Scientist: How does an antibody grip a surface where greasy and aromatic side chains lie among long, positively charged ones? That is the problem posed by this helix-and-loop site on the ribonuclease P protein component from Treponemataceae.

The target: MERSCLPKEERLCGAARIRDMFKKGHRYSCDGAKLFVLPNKLPYNRFVCTFKRHYGSAVQRNKARRLSKEVYRQMKSQLAVGADILLLVFPGSDTFSIRARQLYCLFKKADMFSIQSQQYETQLSEKD

The starting antibody Fv: VH: EVTLKESGPALVKPTQTLTLTCTFSGFSLDEDRKRMGWIRQPPGKALEWLANIDWNDGKAYNPSLKNRLTISKDTSKNQVVLTMTNMDPVDTATYYCARVSYTDNDVWGQGTMVTVSS VL: DIQMTQSPSSLSASVGDRVTITCLASEDVLAMLAWYQQKPGKAPKLLIYAAAELFSGVPSRFSGSGSGTDYTLTISSLQPEDFATYYCQQDWRYPWTFGGGTKVEIK

The predicted pose of the binder on its target:
């Protein structure tokens, strides 16, 4: 079974909204990245990765974008819903582990982690 | 200053229900959007995570103890409560309350020793 | 559940020694790993979060490294106050799990 990209509705897009993210978004920083967050009033989050000026080639940007989406996809079930999320990545080492640490730190600073109780209670009781 | 203090019985008989209360000060669980947890440590043994509760009333439990644990909060009293049913001598441990964060907000209580004995 | 295997379980060292403790996760924990120090009769204290980030007030002789399943805590020059038990903990997925601990004793 192939791991797919984020569902289409969970992708943050639109130039006007992206400008709003930079202009009005709550801002959080860690080494090598920044996070911008705005409420969206949807039953899910939307995510986009963008880059600091002079990040690198188009190939490097596309790799970093795919990497960031995959890390986010693995974390998203642990996040509170209802936010638009923009990740701004700075030039530097671009590994899965570094991006995971960056997003973890940023989501912790933004108080976005929320316990999804369904995840544990359902799995354990179904066999009995 | 942020403080956490565990309270409850020091001695519990087998099969009884343990109720532990964590009273905290210096922050609001709901308004400051924090997460609280319980961790225990049997004498001379490793730490074992029990349960978390967050500002949004999300709850997670250690699945090995899932049917025995209940965590709740009373934000008006700045309290988090852990209830553990059917206590057994193997549950003898120090029980810690913690605000479970990895940035500059990680805080633990001093712990309370609970002995389960006839 | 993610199992955390810590090694060594104990070690003896002298003041000034470089000490290295390892923590192996049974699956990728995405650097969502913390290190705690615990002295007898006291609550654990956070040293390192997110695998390598130093908690506020922790001396710079403590450092964390690693990725994927393999993580390391290093004390570059052991001090008298560093004799304690050290635990790793993953917080990537529930249930949160701790390593078995490493007791660092004076030689």
């Amino acid at each position: 079974m192939e791991r797919s990209c984020l569902p289409k509705e969970e992708r943050l897009c639109g130039a006007a909204r992206i400008r709003d993210m930079f202009k009005k978004g709550h801002r959080y920083s860690c080494d090598g990245a920044k996070l911008f967050v705005l409420p969206n009033k949807l039953p899910y989050n939307r995510f986009v990765c963008t880059f600091k000026r002079h990040y690198g080639s188009a190939v490097q940007r596309n790799k970093a974008r795919r990497l960031s989406k995959e890390v986010y996809r693995q974390m998203k079930s642990q996040l509170a819903v209802g936010a638009d999320i923009l990740l701004l990545v700075f030039p530097g080492s671009d590994t899965f582990s570094i991006r995971a640490r960056q997003l973890y730190c940023l989501f912790k600073k933004a108080d976005m982690f929320s316990i999804q109780s369904q995840q544990y209670e359902t799995q354990l009781s179904e066999k009995d | 200053e942020v403080t956490l203090k565990e309270s409850g019985p020091a001695l519990v008989k087998p099969t009884q229900t343990l109720t532990l209360t964590c009273t905290f000060s210096g922050f609001s669980l709901d308004e400051d959007r924090k997460r609280m947890g319980w961790i225990r440590q049997p004498p001379g043994k490793a730490l074992e995570w029990l349960a978390n509760i967050d500002w949004n009333d999300g709850k997670a439990y250690n699945p090995s103890l899932k049917n025995r644990l209940t965590i709740s909060k009373d934000t008006s009293k700045n309290q988090v409560v852990l209830t553990m049913t059917n206590m057994d001598p193997v549950d003898t441990a120090t029980y810690y309350c913690a605000r479970v964060s990895y940035t500059d907000n990680d805080v633990w209580g001093q712990g309370t020793m609970v002995t389960v004995s006839s | 559940d993610i199992q955390m295997t810590q090694s060594p379980s104990s070690l003896s060292a002298s003041v000034g020694d470089r000490v290295t403790i390892t923590c192996l996760a049974s699956e990728d924990v995405l650097a969502m790993l913390a290190w705690y120090q615990q002295k007898p009769g006291k609550a654990p204290k956070l040293l390192i979060y997110a695998a390598a980030e130093l908690f506020s007030g922790v001396p710079s002789r403590f450092s964390g490294s690693g990725s994927g399943t393999d993580y390391t805590l290093t004390i570059s020059s052991l001090q008298p106050e560093d004799f304690a038990t050290y635990y790793c903990q993953q917080d990537w997925r529930y249930p949160w799990t701790f390593g078995g601990g490493t007791k660092v004793e004076i030689k």

Colleague: Every structure and outcome here is computed by prediction, with nothing measured at the bench. Numbering runs sequentially along each chain. Binder residues are marked heavy or light, and all others belong to the target.

Initially, heavy Y102 and light D91 hydrogen-bond to target Y104, while light M32 lies against M75, A100 and Y104. Heavy D54 and light Y94 meet the target loop at I115.

Scientist: What happens with heavy R35T, heavy G58N and light W92F?

Colleague: They are predicted to be neutral, so the start remains the running best. In a shifted pose, light F92 in CDR-L3 keeps the backbone hydrogen bond to Q78 but loses tryptophan's packing against Q74 and M75. Heavy N58 adds packing against I115 and Q116, perhaps compensating, while heavy 35 stays marginal.

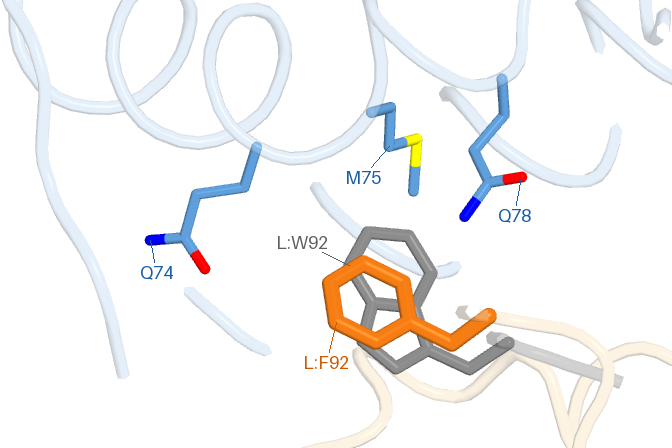
Light W92F near target Q74, M75 and Q78, with the old side chain gray, the new one orange and target residues blue. Each close-up shows one of several predicted models, with close polar atoms joined by dashes; the discussion ignores those that don't recur across predictions.

Scientist: And heavy R33N, heavy G58Y and light Y94F?

Colleague: The modelled interface deteriorates sharply. Beforehand, heavy R33 in CDR-H1 rests against D111, while light Y94 and, faintly, heavy G58 meet I115. The variant cannot be placed reliably, so its contacts offer no explanation.

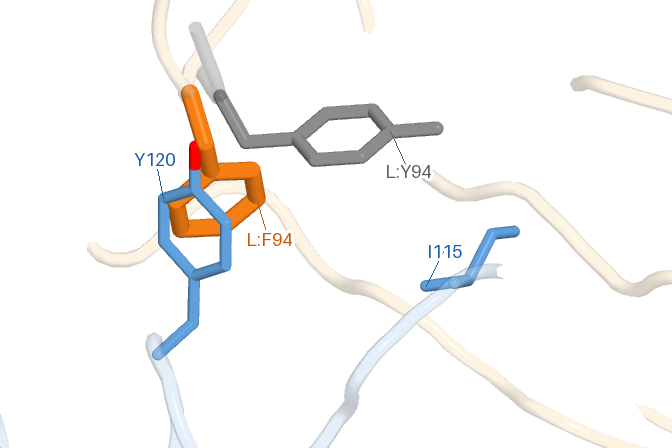
Overlay of light Y94F with target I115 and Y120.

Scientist: What about heavy N56P, heavy G58A and light W92F?

Colleague: That is a predicted loss, with an uncertain pose. The original CDR-H2 residues only graze S114 and I115. Proline might distort that loop, or the smaller ring at light 92 might cost packing.

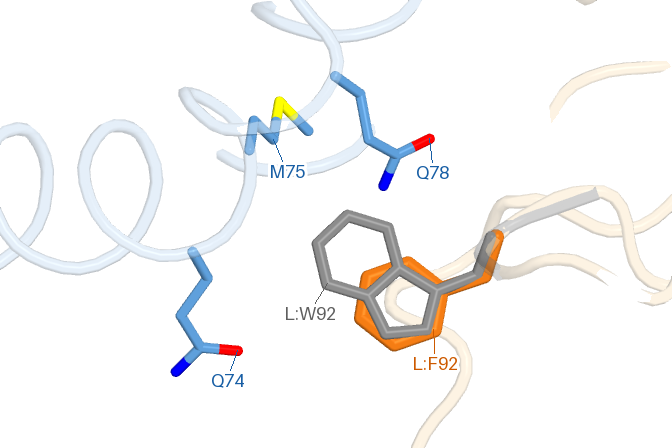
Overlay of light W92F with target Q74, M75 and Q78.

Scientist: How do heavy S101D and light R93T fare?

Colleague: They are predicted to be strongly deleterious. Heavy S101 in CDR-H3 only brushes K108, and light R93 has no consistent partner. An acid near lysine sounds attractive, but no dependable pose emerges, and the cause is unclear.

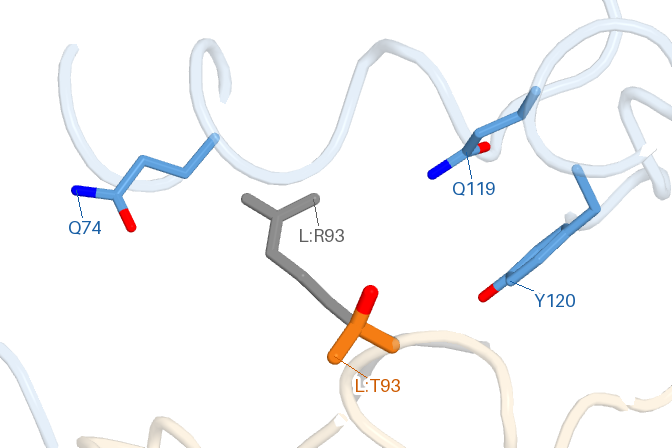
Overlay of light R93T with target Q74, Q119 and Y120.

Scientist: And heavy W55T with light L30N and light R93H?

Colleague: This variant underperforms in silico. Heavy W55 originally skims D111 and F113, and light L30 in CDR-L1 leans on F96. Polar replacements may sacrifice hydrophobic contact, though the new pose is too uncertain to tell.

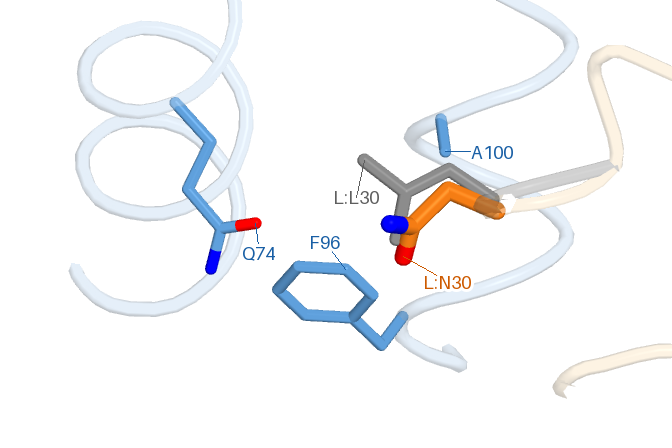
Overlay of light L30N with target Q74, F96 and A100.

Scientist: What about heavy Y102K, heavy T103G and light M32G?

Colleague: The modelled interface improves greatly, making this the running best. In CDR-H3, heavy K102 trades tyrosine's contacts with Y104 and K108 for packing against K109, and the heavy G103 backbone hydrogen-bonds to K108. Light G32 gives up methionine's packing.

The pose shifts, bringing light A50 and light E53 against C105 and giving light D91 a backbone hydrogen bond to Y104, although contacts with D111, S114 and Q74 are lost. Removing bulk may let the target helix settle differently, but no single mutation can take the credit.

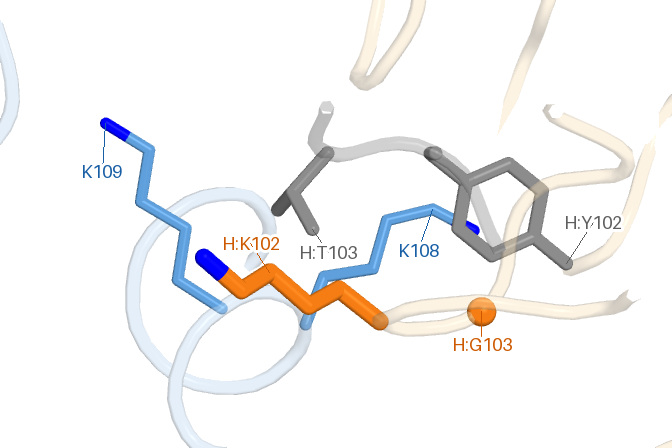
Overlay of heavy Y102K and heavy T103G with target K108 and K109.

Scientist: From there, what do light G32Y and light W92V do?

Colleague: They bring a large predicted loss, with no trustworthy pose. Light G32 sits just within reach of Y104, and light W92 covers M75 and Y104. Tyrosine may crowd the helix, while valine probably cannot span that patch.

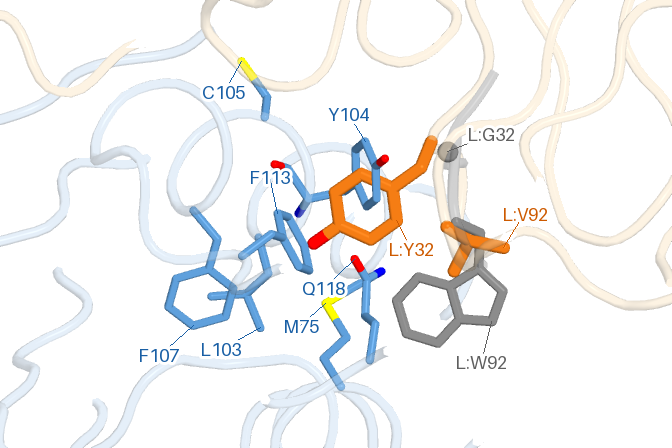
Overlay of light W92V and light G32Y with target residues including M75 and Y104.

Scientist: And heavy R35M, heavy K59F and heavy D104W?

Colleague: The combination is predicted to be damaging. Heavy M35 still meets I115 and heavy F59 gains S117, but heavy W104 replaces a CDR-H3 salt bridge to K108 with simple packing. The added contacts may not repay the lost charge pairing.

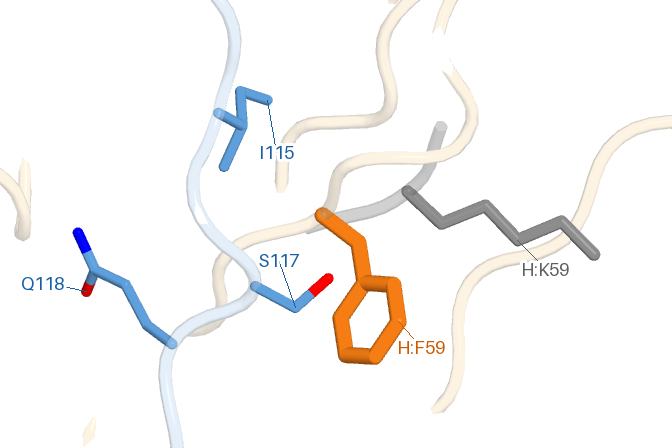
Heavy K59F near target I115, S117 and Q118.

Scientist: What comes of heavy R33L and light D91K?

Colleague: The variant underperforms badly in silico. Light D91 in CDR-L3 hydrogen-bonds to Y104 and pairs with K108; lysine instead makes only a backbone hydrogen bond to K108. The antibody sits differently, with heavy 33 moving from near D111 to P39. Repulsion between the lysines is a plausible contributor.

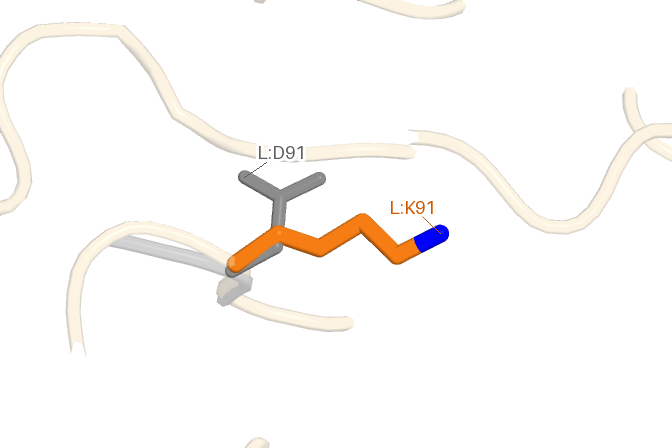
Overlay of light D91K, with no target residue close enough to draw.

Scientist: How about light Y49D and light E53I?

Colleague: They are predicted to be tolerated, without gain, and are not kept. In the framework, light 49 swaps packing against K109 for a salt bridge to K108, while light I53 maintains contact with C105. Heavy G103 loses its hydrogen bond and light A50 its packing, possibly cancelling any benefit.

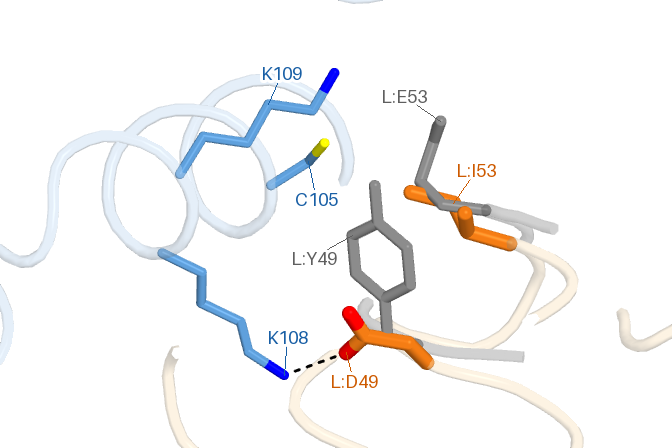
Light E53I and light Y49D near target C105, K108 and K109.

Scientist: And heavy K102F, light W92Y and light Y94R?

Colleague: The modelled interface deteriorates. In a shifted pose, heavy F102 leaves K109 for K108 and D111. Light Y92 hydrogen-bonds to the Q74 backbone but no longer covers Y104, and light R94 adds bonds to the S114 and I115 backbones. Uncovering Y104 may matter, and new hydrogen bonds must repay the cost of displacing water.

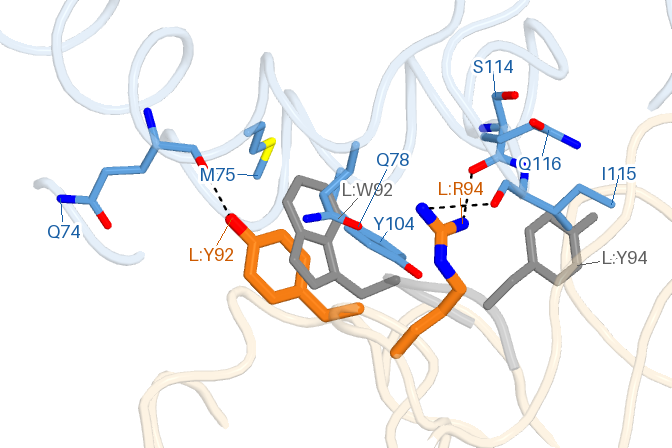
Light W92Y and light Y94R near target residues including Q74, Y104 and I115.

Scientist: What about heavy G58Y, heavy G103A and light G32Y?

Colleague: They are predicted to be severely damaging. Heavy G58 borders I115, heavy G103 bonds to K108, and light G32 borders Y104. Replacing these glycines could crowd the interface or restrict the loops, but there is no credible pose to check.

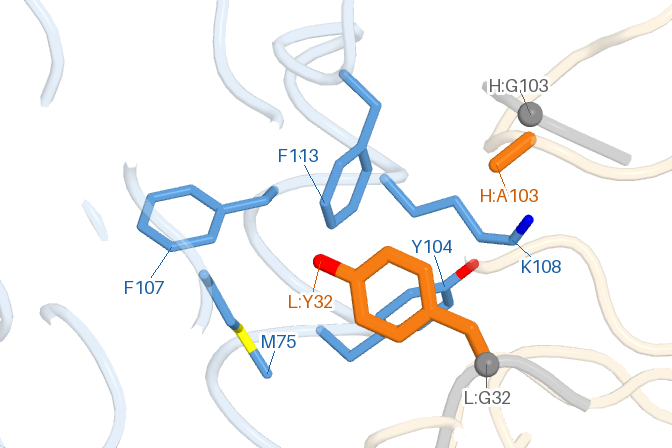
Overlay of light G32Y and heavy G103A with target residues including Y104 and K108.

Scientist: And heavy W55Y with heavy G103T?

Colleague: The modelled interface holds about level, and the running best stands. Either ring at heavy 55 only grazes D111. Heavy T103 loses the backbone bond to K108, suggesting that neither this bond nor glycine there is essential.

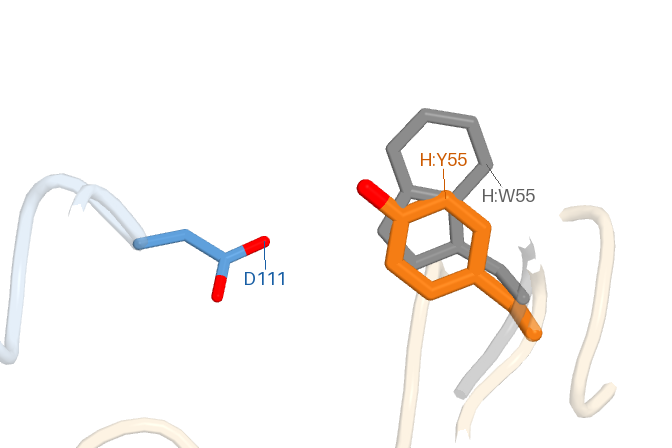
Heavy W55Y near target D111.

Scientist: How do heavy R35I and heavy K102Y fare?

Colleague: The pair outperforms the running best in silico and is carried forward. Heavy I35 in CDR-H1 touches F113 and I115 only faintly, where arginine packs against I115. Heavy Y102 lies against K108 instead of K109, and light W92 regains Q74 and a backbone bond to Q78. Shedding positive charge near a lysine-rich helix may help, though neither mutation is isolated.

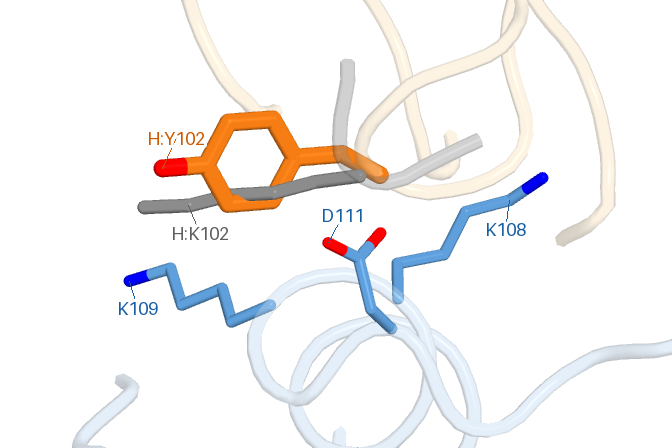
Heavy K102Y near target K108, K109 and D111.

Scientist: What do heavy G58N and light L30M do?

Colleague: They are predicted to be neutral and are left behind. Both replace glancing contacts: heavy N58 hydrogen-bonds to the I115 backbone, and light M30 reaches Q74 and F96. Light W92 loses Q74, so some contact may simply be redistributed.

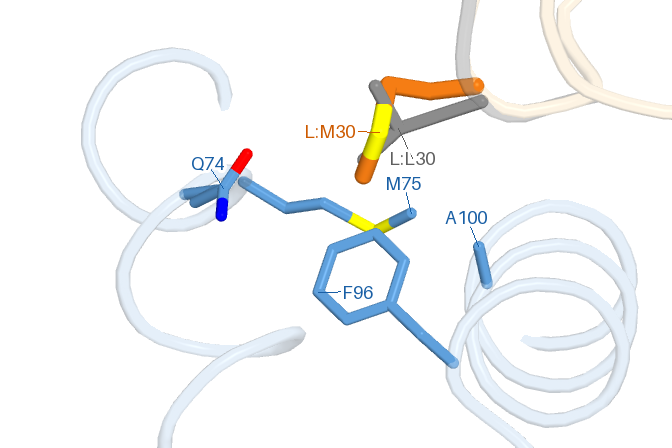
Light L30M near target Q74, M75, F96 and A100.

Scientist: And heavy I35V, heavy Y102F and light G32K?

Colleague: That is a steep predicted loss, leaving the pose unresolved. The heavy mutations are modest trims beside I115 and K108, whereas light K32 puts a long, charged chain where glycine adjoins Y104. That makes it the likeliest suspect, though unproven.

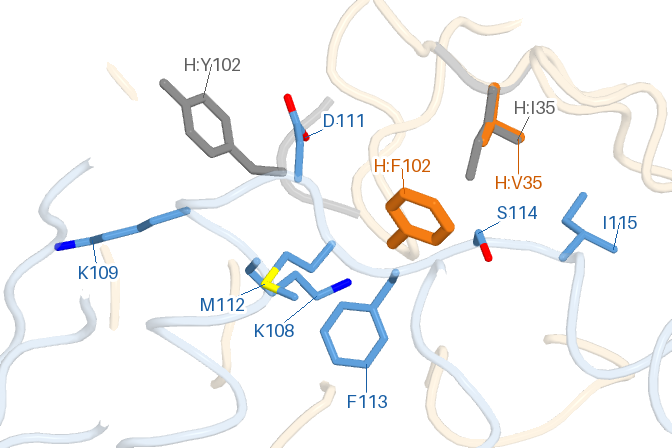
Overlay of heavy Y102F and heavy I35V with target residues including K108, F113 and I115.

Scientist: What about heavy Y102K, heavy G103S and light L30I?

Colleague: They are predicted to be beneficial, and the variant becomes the running best. Heavy K102 keeps tyrosine's contact with K108, and heavy S103 packs there in place of glycine's backbone bond. Light I30 settles against F96, where leucine only skims nearby residues. A better hydrophobic fit may contribute, even as light W92 loses some packing against Q78.

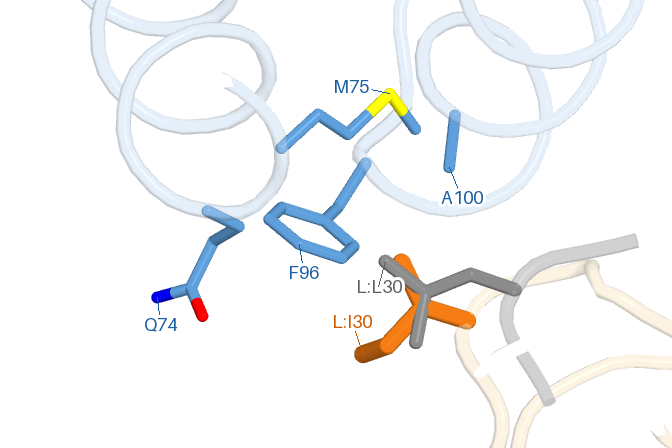
Light L30I near target Q74, M75, F96 and A100.

Scientist: Which design ranks highest overall?

Colleague: That one, with a large predicted gain over the start and a confidently modelled interface. It carries heavy R35I, heavy Y102K, heavy T103S, light L30I and light M32G.

Its sequence: VH: EVTLKESGPALVKPTQTLTLTCTFSGFSLDEDRKIMGWIRQPPGKALEWLANIDWNDGKAYNPSLKNRLTISKDTSKNQVVLTMTNMDPVDTATYYCARVSKSDNDVWGQGTMVTVSS VL: DIQMTQSPSSLSASVGDRVTITCLASEDVIAGLAWYQQKPGKAPKLLIYAAAELFSGVPSRFSGSGSGTDYTLTISSLQPEDFATYYCQQDWRYPWTFGGGTKVEIK

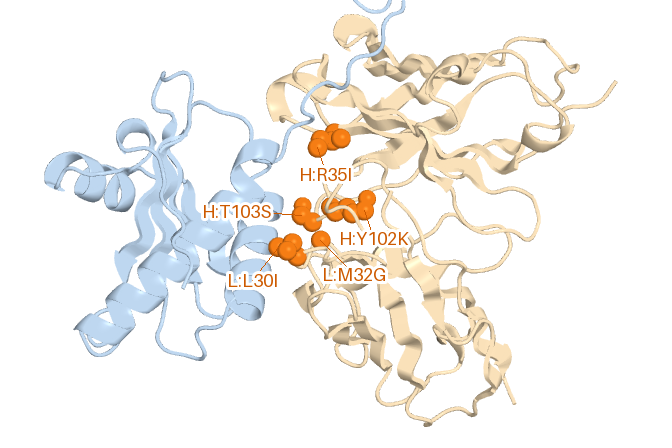
The whole final complex, with the target pale blue, the binder pale orange and side chains that differ from the start as orange spheres.

Scientist: So what does this target want from a binder?

Colleague: The predictions favor an interface centered on target Y104 and K108. An acid at light 91 engages both, while tryptophan at light 92 covers Q74, M75 and Y104. Around them, light I30 offers F96 a hydrophobic partner, small light A50 fits against Y104 and C105, and heavy D54 and aromatic light Y94 hold I115. Light E53 pairs with K109, and heavy K34 with D111.

They also favor glycine at light 32 and retaining aspartate at heavy 104, although that evidence comes from combined mutations. Heavy 102 accepts lysine or tyrosine, depending on its neighbors, and heavy 103 accepts glycine, serine or threonine.

They argue against a positive charge at light 91, tyrosine or lysine at light 32, and a small side chain at light 92. Extra contacts at the rim are not expected to help if they disturb the fit around Y104 and K108.